The target is a phytase-like domain-containing protein from an unclassified Marivita.

Target sequence: MSLLSTPTAAEPIILDGRKYTPVENGSALGLPQKTGYLSIIDVEAIELLFVIQIFEVSDPERTDSVPEQITEMTHDPTQNRLVLATSEGKRFALDLQGLSVSKLAP

Starting binder sequence: MELDVDPAFRIVARRRRREDRDRIEFDIESPDGFRWRLYAVRDDGEPWPFALLRLAPSTPVPAELQERLLALARALRALVLRADQ

Here is the predicted structure of the unmutated complex.
Amino acid sequence: MSLLSTPTAAEPIILDGRKYTPVENGSALGLPQKTGYLSIIDVEAIELLFVIQIFEVSDPERTDSVPEQITEMTHDPTQNRLVLATSEGKRFALDLQGLSVSKLAP
Amino acid sequence: MELDVDPAFRIVARRRRREDRDRIEFDIESPDGFRWRLYAVRDDGEPWPFALLRLAPSTPVPAELQERLLALARALRALVLRADQ
Repeated sequence: MSLLSTPTAAEPIILDGRKYTPVENGSALGLPQKTGYLSIIDVEAIELLFVIQIFEVSDPERTDSVPEQITEMTHDPTQNRLVLATSEGKRFALDLQGLSVSKLAP
Repeated sequence: MELDVDPAFRIVARRRRREDRDRIEFDIESPDGFRWRLYAVRDDGEPWPFALLRLAPSTPVPAELQERLLALARALRALVLRADQ
């Protein structure tokens, strides 16, 4: 009996005409994980451009009933990246130019 | 008319799902060796935008390659929508 709610996904960020928002249900998009993805949307065209995996959910069917979620996002304009934090305290960066993902120290 | 696939990419798989919505997926291999998945969804009234999913952890994708990927995705979307009649 788990009444634990899914951690609240981070609010979207809009930068240079693109909206960056955590994917709430990757299974609805046919993806192998429910969480851990970030969508990138062209705001004017209302067009989903990319879905980027930020982290791997290594055993989604196994242990905790609540999957890890992206719960905070901040823009780092100095390095042109988004810094993302998860419900398990992990931190990642998404480079906005190359769309590459790196893990940061907590 | 047949799709002229940008030689930088190779379509390595196609898949169709018909559960609650008619979905077509393309797996695309890029020159850097990473795989992308394009979703094409048929939706009554207002089709969903197609989305490119990066399937592997990655080096940065050059902007030129990103533009070519988006162009391929739009071409594949057009192909799917025409087949929908």

All structures and effects on binding described here are computed predictions, not laboratory measurements.

The first candidate carries the binder mutations Pro60Ser/Leu70Ile. In the starting design, which is the initial reference, loop residue Pro60 rests against target Ser100, and Leu70 in helix 1 lies on target Leu49 and Phe50. The pair is predicted to be harmless but brings no advantage, so it is not kept. Ser60 only grazes target Gly98 and Ser100, while binder Pro57 gains contact and a backbone hydrogen bond with target Val101. Ile70 keeps both partners, probably because it matches leucine in size and hydrophobicity.

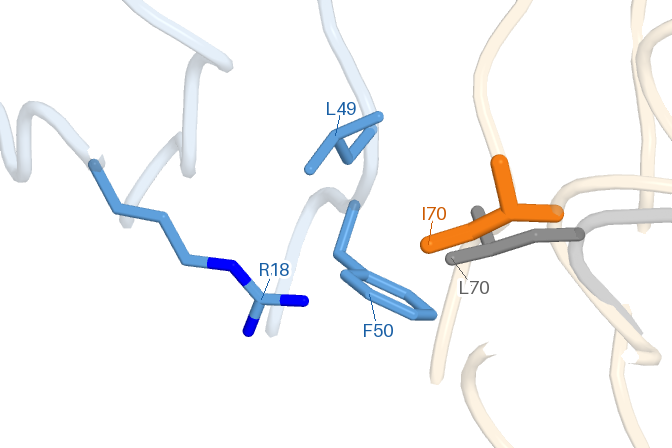
Leu70Ile beside target Arg18, Leu49 and Phe50, with the old side chain gray, the new one orange and target residues blue. Only one of the repeated predictions is pictured each time, with dashes for its possible hydrogen bonds; the text follows the consensus of the predictions, so the two can differ.

Pro49Arg/Phe50Ile alters two residues of binder strand 4 that only brush target Leu48. The predicted effect is neutral, and the reference stands. Arg49 lightly meets target Ala28 and Leu29, Ile50 stays marginally in touch with target Leu48, and binder Pro57 again engages target Val101. Neither new side chain makes a firm contact, which may explain why little changes.

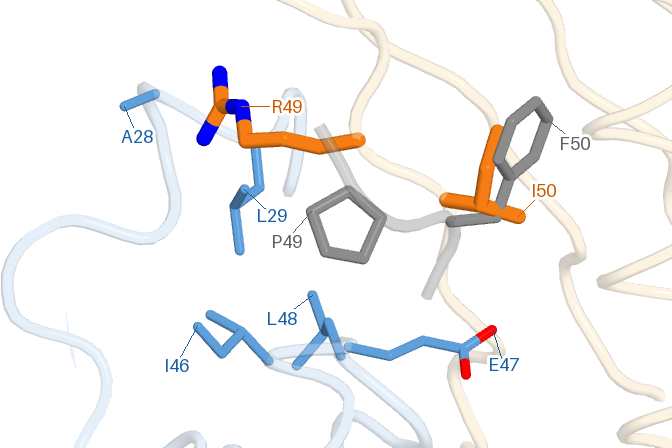
Pro49Arg/Phe50Ile with target Ala28, Leu29, Glu47 and Leu48.

In Leu52Val/Leu53Thr/Leu70Ser, three leucines are replaced. Leu52 pairs its backbone with target Leu49 and Val51 and touches target Phe50; Leu53 contacts target Leu31, Tyr37 and Val51; Leu70 covers target Leu49 and Phe50. This combination is predicted to be very harmful, and no reliable complex emerges. Shortening all three side chains and making two polar probably strips away too much hydrophobic contact.

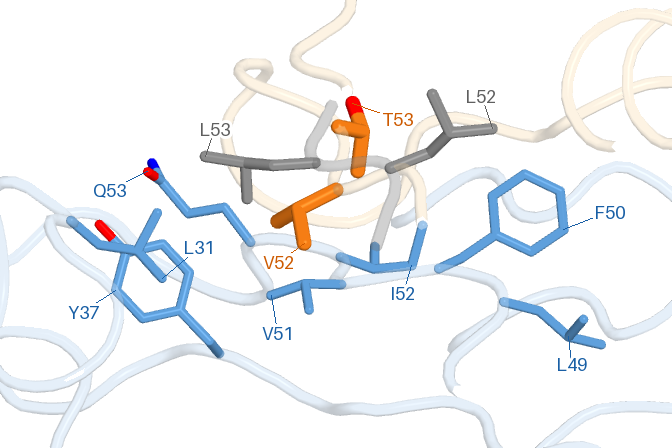
Leu52Val/Leu53Thr overlaid on the reference pose, near target Leu31, Tyr37, Phe50 and Val51.

The next candidate is Tyr39Lys/Pro60Arg/Leu70Met. Tyr39, in strand 3, lies against target Gly30 and Leu31, Pro60 against target Ser100, and Leu70 against target Leu49 and Phe50. Prediction marks the set as severely harmful, leaving the binder's placement uncertain. Lysine may be a poor substitute for an aromatic ring on a nonpolar patch, although the other mutations could contribute.

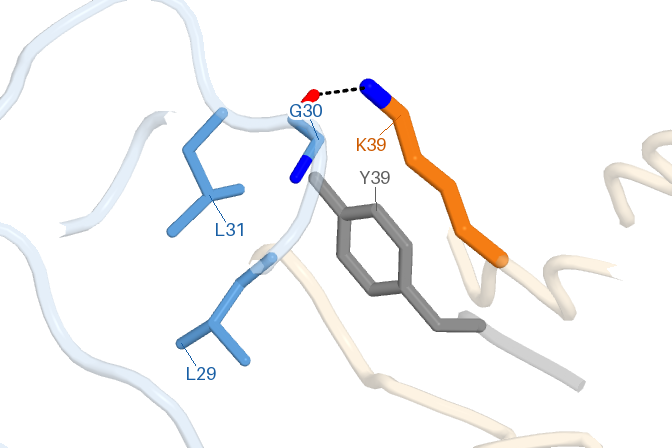
Tyr39Lys next to target Leu29, Gly30 and Leu31.

Arg23Ser/Leu70Tyr changes a strand 2 residue that skims target Gly30, along with the leucine over target Leu49 and Phe50. The two are predicted to be highly harmful together. There is no trustworthy geometry to inspect, but tyrosine may be too bulky for a site that accepts leucine and isoleucine.

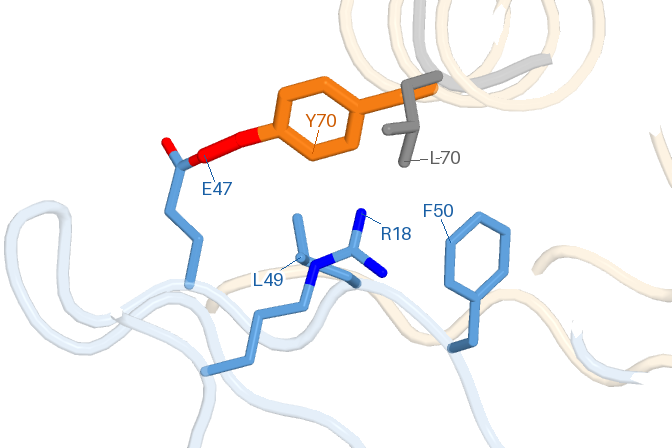
Leu70Tyr among target Arg18, Glu47, Leu49 and Phe50.

Tyr39Lys/Leu52Ala/Gln66Phe replaces the ring at target Gly30 and Leu31, a leucine at target Phe50, and a glutamine in helix 1. That glutamine contacts target Phe50 and Leu99 and hydrogen-bonds to the backbone of target Gln97. A strongly harmful effect is predicted, with no dependable binding mode. Alanine offers little surface and phenylalanine cannot form the side-chain hydrogen bond, so several losses may add up.

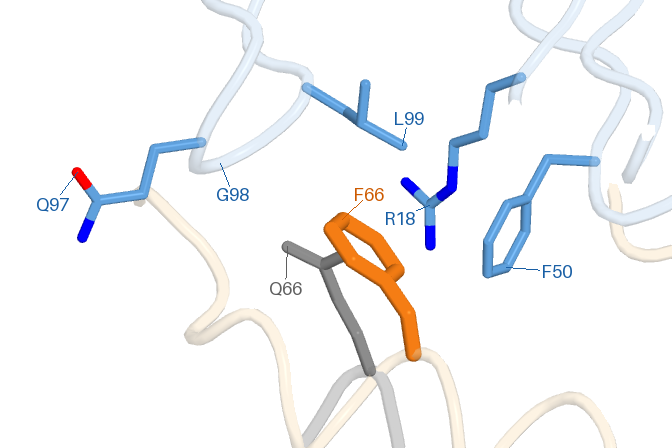
Gln66Phe with target Phe50, Gln97, Gly98 and Leu99.

With Arg23Thr/Gln66Met, the slight contact at target Gly30 and the glutamine bridging target Phe50, Gln97 and Leu99 are both altered. The candidate's mutations are predicted to be very harmful, and the complex is poorly defined. Methionine is about as long as glutamine but lacks its amide, suggesting a need for the hydrogen bond, though Thr23 may share responsibility.

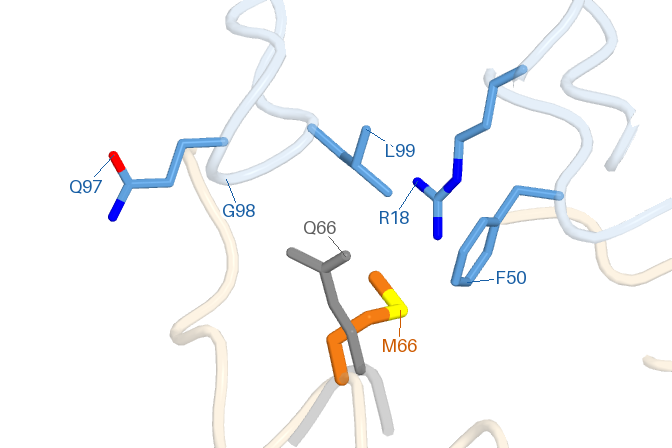
Gln66Met overlaid on the reference pose, beside target Phe50, Gln97 and Leu99.

Leu52Pro/Gln66Asp acts on the residue paired with the backbone of target Leu49 and Val51, and on the one bonded to target Gln97. The prediction is of severe harm, without a credible pose. Proline has no backbone NH to donate and probably disrupts strand pairing, while aspartate is shorter than glutamine and cannot donate a hydrogen bond to a carbonyl.

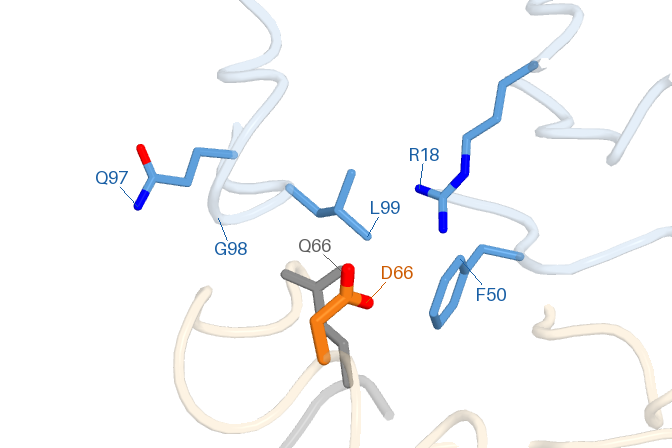
Gln66Asp overlaid on the reference pose, near target Phe50, Gln97 and Leu99.

In the reference, Arg54 hydrogen-bonds to the backbones of target Val51 and Leu99, and loop residue Val61 pairs its backbone with target Gly98. Mutating them as Arg54Ile/Val61Asn is predicted to be very harmful. The binder finds no reliable position, possibly because isoleucine lacks the long polar side chain that reaches target Leu99.

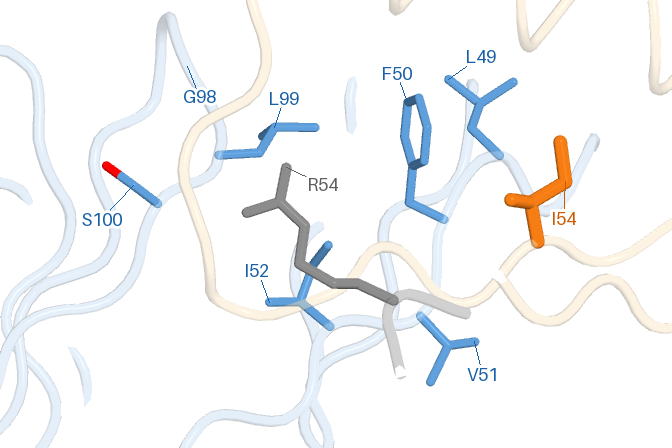
Arg54Ile overlaid on the reference pose, with target Val51, Ile52, Leu99 and Ser100.

Arg23Tyr/Ser58Asn changes two lightly engaged residues, Arg23 near target Gly30 and loop residue Ser58 near target Leu99 and Ser100. The pair is predicted to be helpful and gives a new reference. Tyr23 remains peripheral, whereas Asn58 lies against target Val101 and hydrogen-bonds to its backbone. The longer amide side chain is the likelier source of the gain, which comes even though binder Arg54 loses its backbone bond to target Val51.

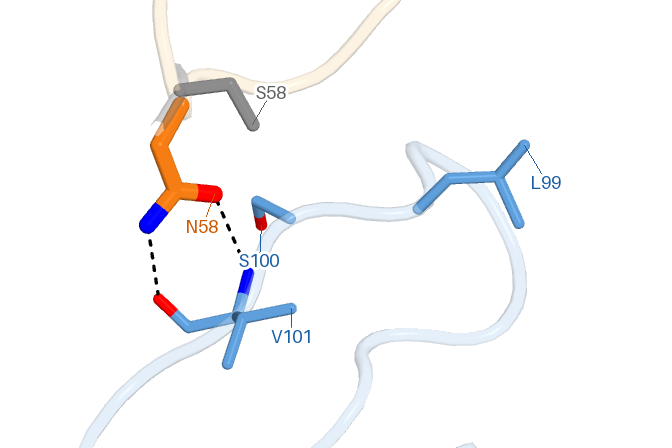
Ser58Asn alongside target Leu99, Ser100 and Val101.

Arg18Thr/Leu53Tyr/Leu70Tyr is built on this reference. Binder Arg18, in strand 1, bonds to the backbone of target Gly30; Leu53 contacts target Leu31, Tyr37 and Val51; Leu70 contacts target Leu49 and Phe50. Together the mutations are predicted to be highly harmful, and no convincing complex forms. Two large rings may crowd sites suited to leucine, and threonine probably cannot match arginine's reach.

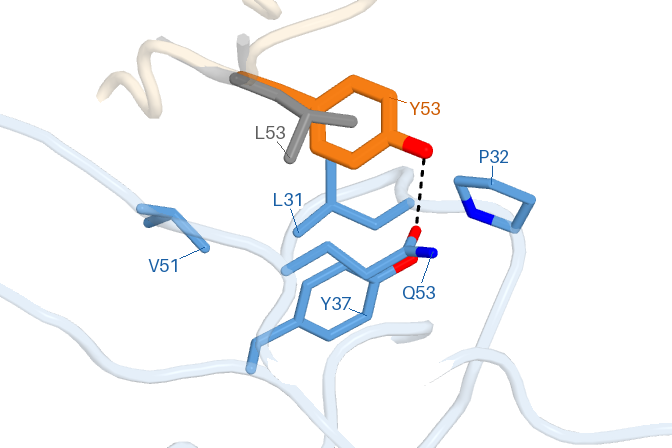
Leu53Tyr among target Leu31, Pro32, Tyr37 and Val51.

Tyr39Leu/Leu53Phe/Asn58Ser involves the tyrosine now spanning target Gly30, Leu31 and Pro32, the leucine at target Leu31, Tyr37 and Val51, and the asparagine at target Val101. The predicted effect is harmful. Leu39 misses target Pro32, Phe53 trades target Val51 for Gln53, and Ser58 loses the hydrogen bond to target Val101. Any of these lost contacts could account for the decline.

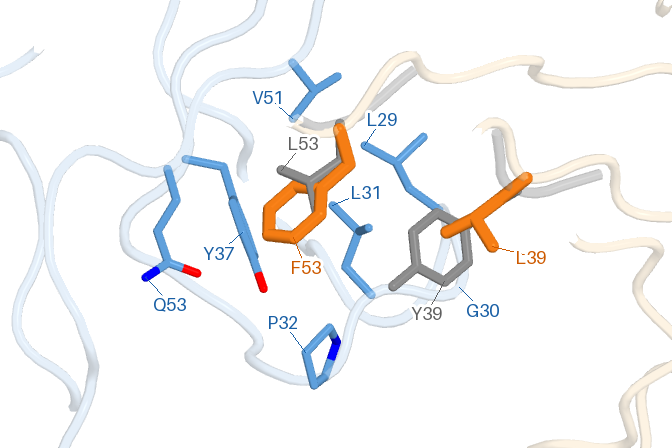
Leu53Phe/Tyr39Leu with target Leu31, Pro32, Tyr37, Val51 and Gln53.

Leu55Gln/Ala73Lys mutates residues in strand 4 and helix 1 that have no consistent contact with the target. These mutations are predicted to be helpful, and both enter the reference. Gln55 remains unengaged, but Lys73 forms a salt bridge with target Glu47 and a hydrogen bond to the backbone of target Leu48; binder Leu53 also gains target Ile52. Lysine's length and positive charge suit this acidic spot and probably explain the gain.

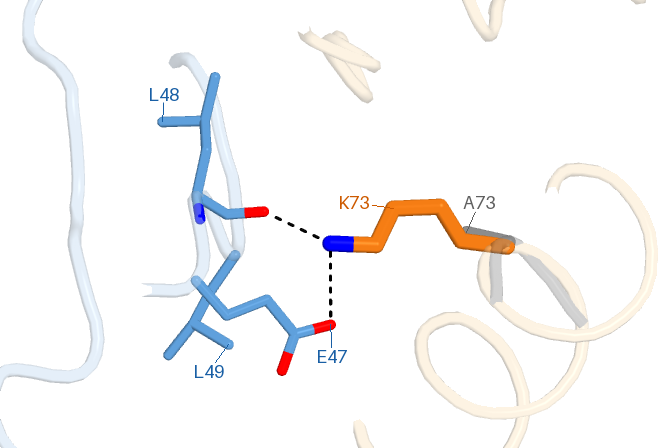
Ala73Lys beside target Glu47, Leu48 and Leu49.

In Leu53Phe/Lys73Ala, the outgoing leucine touches target Tyr37, Val51 and Ile52, and the outgoing lysine bonds to target Glu47 and Leu48. This pair is predicted to be very harmful. Phe53 contacts only target Leu31, Ala73 makes no lasting contact, and binder Pro49 leaves target Leu29, although binder Arg18 bonds to target Gly30. A poorly fitting ring and a lost salt bridge probably compound each other.

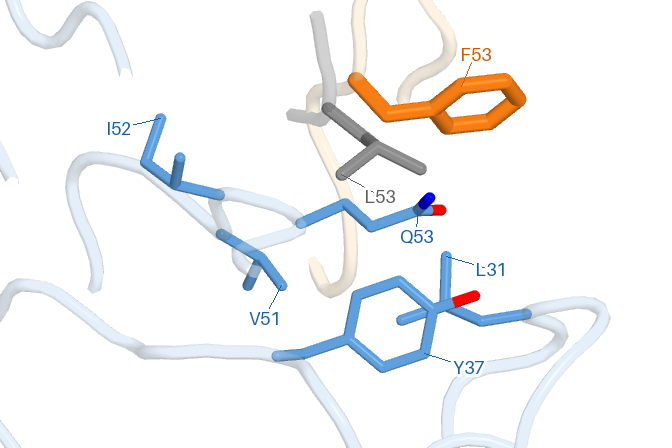
Leu53Phe with target Leu31, Tyr37, Val51 and Ile52.

Phe50Leu/Arg54Tyr/Arg74Val replaces a glancing contact with target Leu48, the hydrogen bond to target Leu99, and a salt bridge from helix 1 to target Glu47. Severe harm is predicted. The binder shifts, with Leu50 and Val74 disengaged and Tyr54 against target Leu31, Tyr37 and Gln53, hydrogen-bonded to the last. Binder Leu52 gains neighbors, but binder Trp36, Tyr39 and Pro49 lose target Phe50, Pro32 and Leu29, respectively. The new contacts apparently cannot make up for those losses and the two missing arginines.

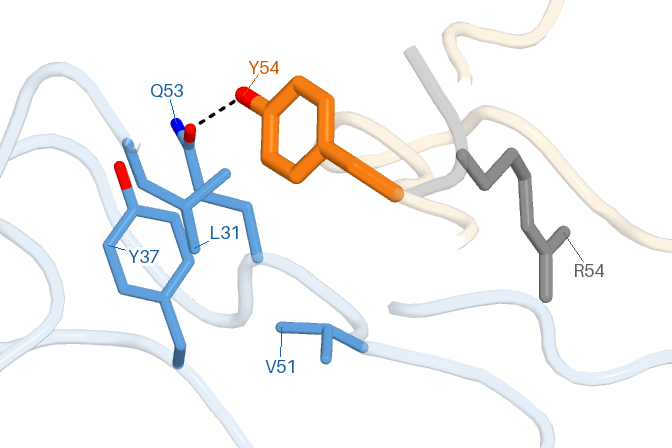
Arg54Tyr near target Leu31, Tyr37, Val51 and Gln53, with the reference binder overlaid on the candidate's pose.

Tyr23Arg/Arg54Phe changes a tyrosine that currently has no stable target contact and the arginine bonded to target Leu99. The combination is predicted to be harmful. Arg23 bonds to the backbone of target Gly30, and Phe54 settles on target Leu31 and Tyr37. The binder moves again, gaining contacts through Val61 and Ala63 but losing the same ones from Trp36, Tyr39 and Pro49. Both rings tried at binder position 54 favor this patch, suggesting that they pull the binder out of register.

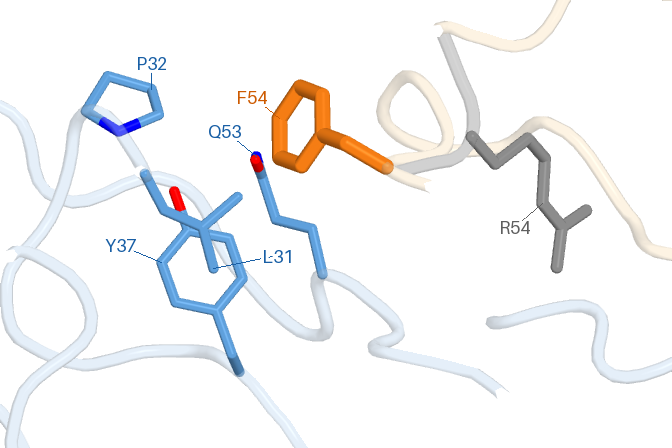
Arg54Phe near target Leu31, Pro32 and Tyr37, with the reference binder overlaid on the candidate's pose.

The candidate Tyr39Leu/Pro60Gln/Gln66Tyr alters the ring over target Gly30, Leu31 and Pro32, a proline skimming target Gly98 and Ser100, and the glutamine at target Phe50, Gln97 and Leu99. It is predicted to be strongly harmful. In a displaced pose, Leu39 keeps only target Leu31, Gln60 grazes target Ser100, and Tyr66 touches target Phe50, Gly98 and Leu99 without bonding to Gln97. Binder Leu53 also loses target Tyr37 and Ile52. The missing hydrogen bond and reduced hydrophobic contact are plausible causes.

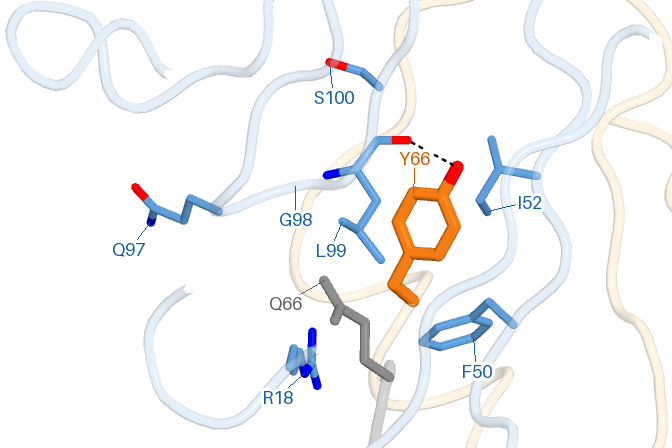
Gln66Tyr among target Phe50, Gln97, Gly98 and Leu99.

Asp22Glu/Pro31Arg/Pro49Leu combines two positions without steady target contact, in strand 2 and a loop, with the proline resting on target Leu29. The set is predicted to be very helpful and becomes the reference. Glu22 and Arg31 remain unengaged, and Leu49 stays on target Leu29, now joined by binder Ala51. Binder Arg21 gains a hydrogen bond to the backbone of target Ser27. Leucine may suit both the strand and its nonpolar partner better than proline, but the contacts do not fully explain so large a gain or assign it to one mutation.

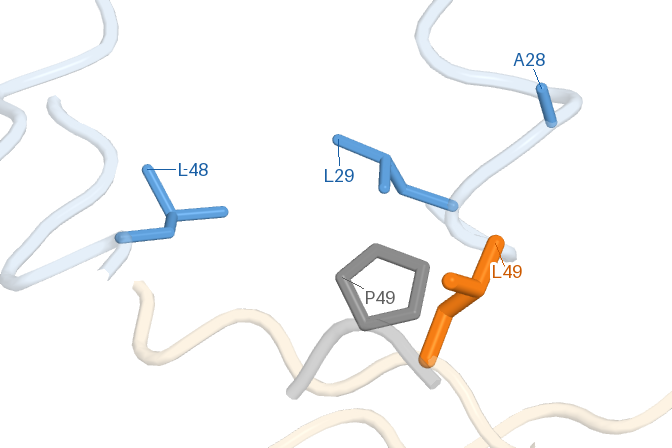
Pro49Leu with target Ala28, Leu29 and Leu48.

In Val41Phe/Thr59Ala, the strand 3 valine contacts target Leu29, and the loop threonine brushes target Gly98 and Ser100. A harmful effect is predicted, so neither mutation is kept. Phe41 spreads over target Ala28, Leu29 and Gly30, while Ala59 remains peripheral. Binder Trp36 gains target Ile52 and Arg54 recovers its backbone bond to target Val51, but binder Ala51 loses target Leu29. The ring may disturb the fit there, although the contacts give no clear explanation.

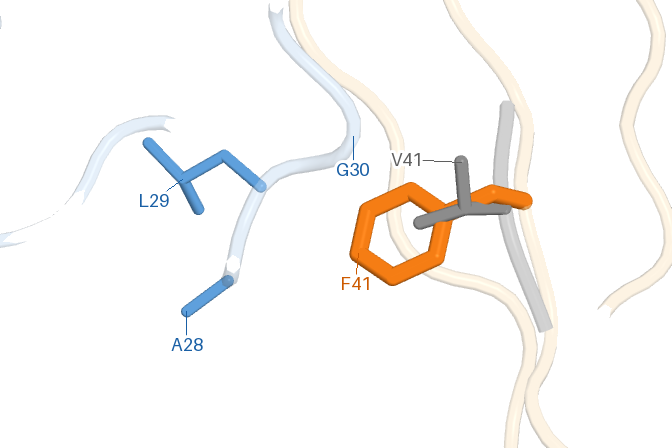
Val41Phe against target Ala28, Leu29 and Gly30.

The best design overall carries Asp22Glu/Arg23Tyr/Pro31Arg/Pro49Leu/Leu55Gln/Ser58Asn/Ala73Lys. It is predicted to bind far better than the starting design, through a confidently modelled interface.

Final binder sequence: MELDVDPAFRIVARRRRREDREYIEFDIESRDGFRWRLYAVRDDGEPWLFALLRQAPNTPVPAELQERLLALKRALRALVLRADQ

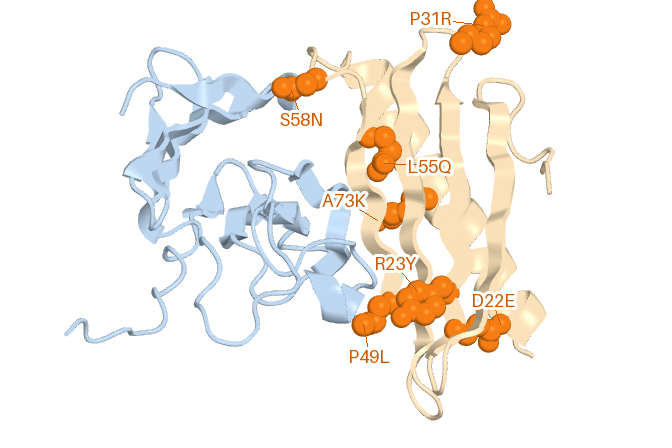
The final complex, with the target pale blue, the binder pale orange and side chains that differ from the start as orange spheres.

The predictions favor a binder that pairs strand 4 with the target strand at Val51 and surrounds the pairing with well-fitted hydrophobic side chains. Binder Trp36, Leu52 and Leu70 (where isoleucine is tolerated) cover target Phe50, and Leu53 fits target Tyr37, Val51 and Ile52. Binder Tyr39 supplies a ring for target Leu31 and Pro32, while the aliphatic Val41, Leu49 and Ala51 gather around target Leu29.

Around this core, the predictions favor hydrogen-bond donors that reach the target backbone: binder Arg21 to Ser27, Arg54 to Leu99, Asn58 to Val101 and Gln66 to Gln97, together with the backbone bond from Val61 to Gly98. Target Glu47 is best met by long, positive side chains at binder positions 73 and 74.

They disfavor aromatic rings at binder positions 41, 53, 54, 66 and 70, smaller side chains or proline at 52, and removal of Tyr39, the Gln66 amide or the charges facing target Glu47. Because every candidate combines mutations, these preferences are inferences rather than isolated effects.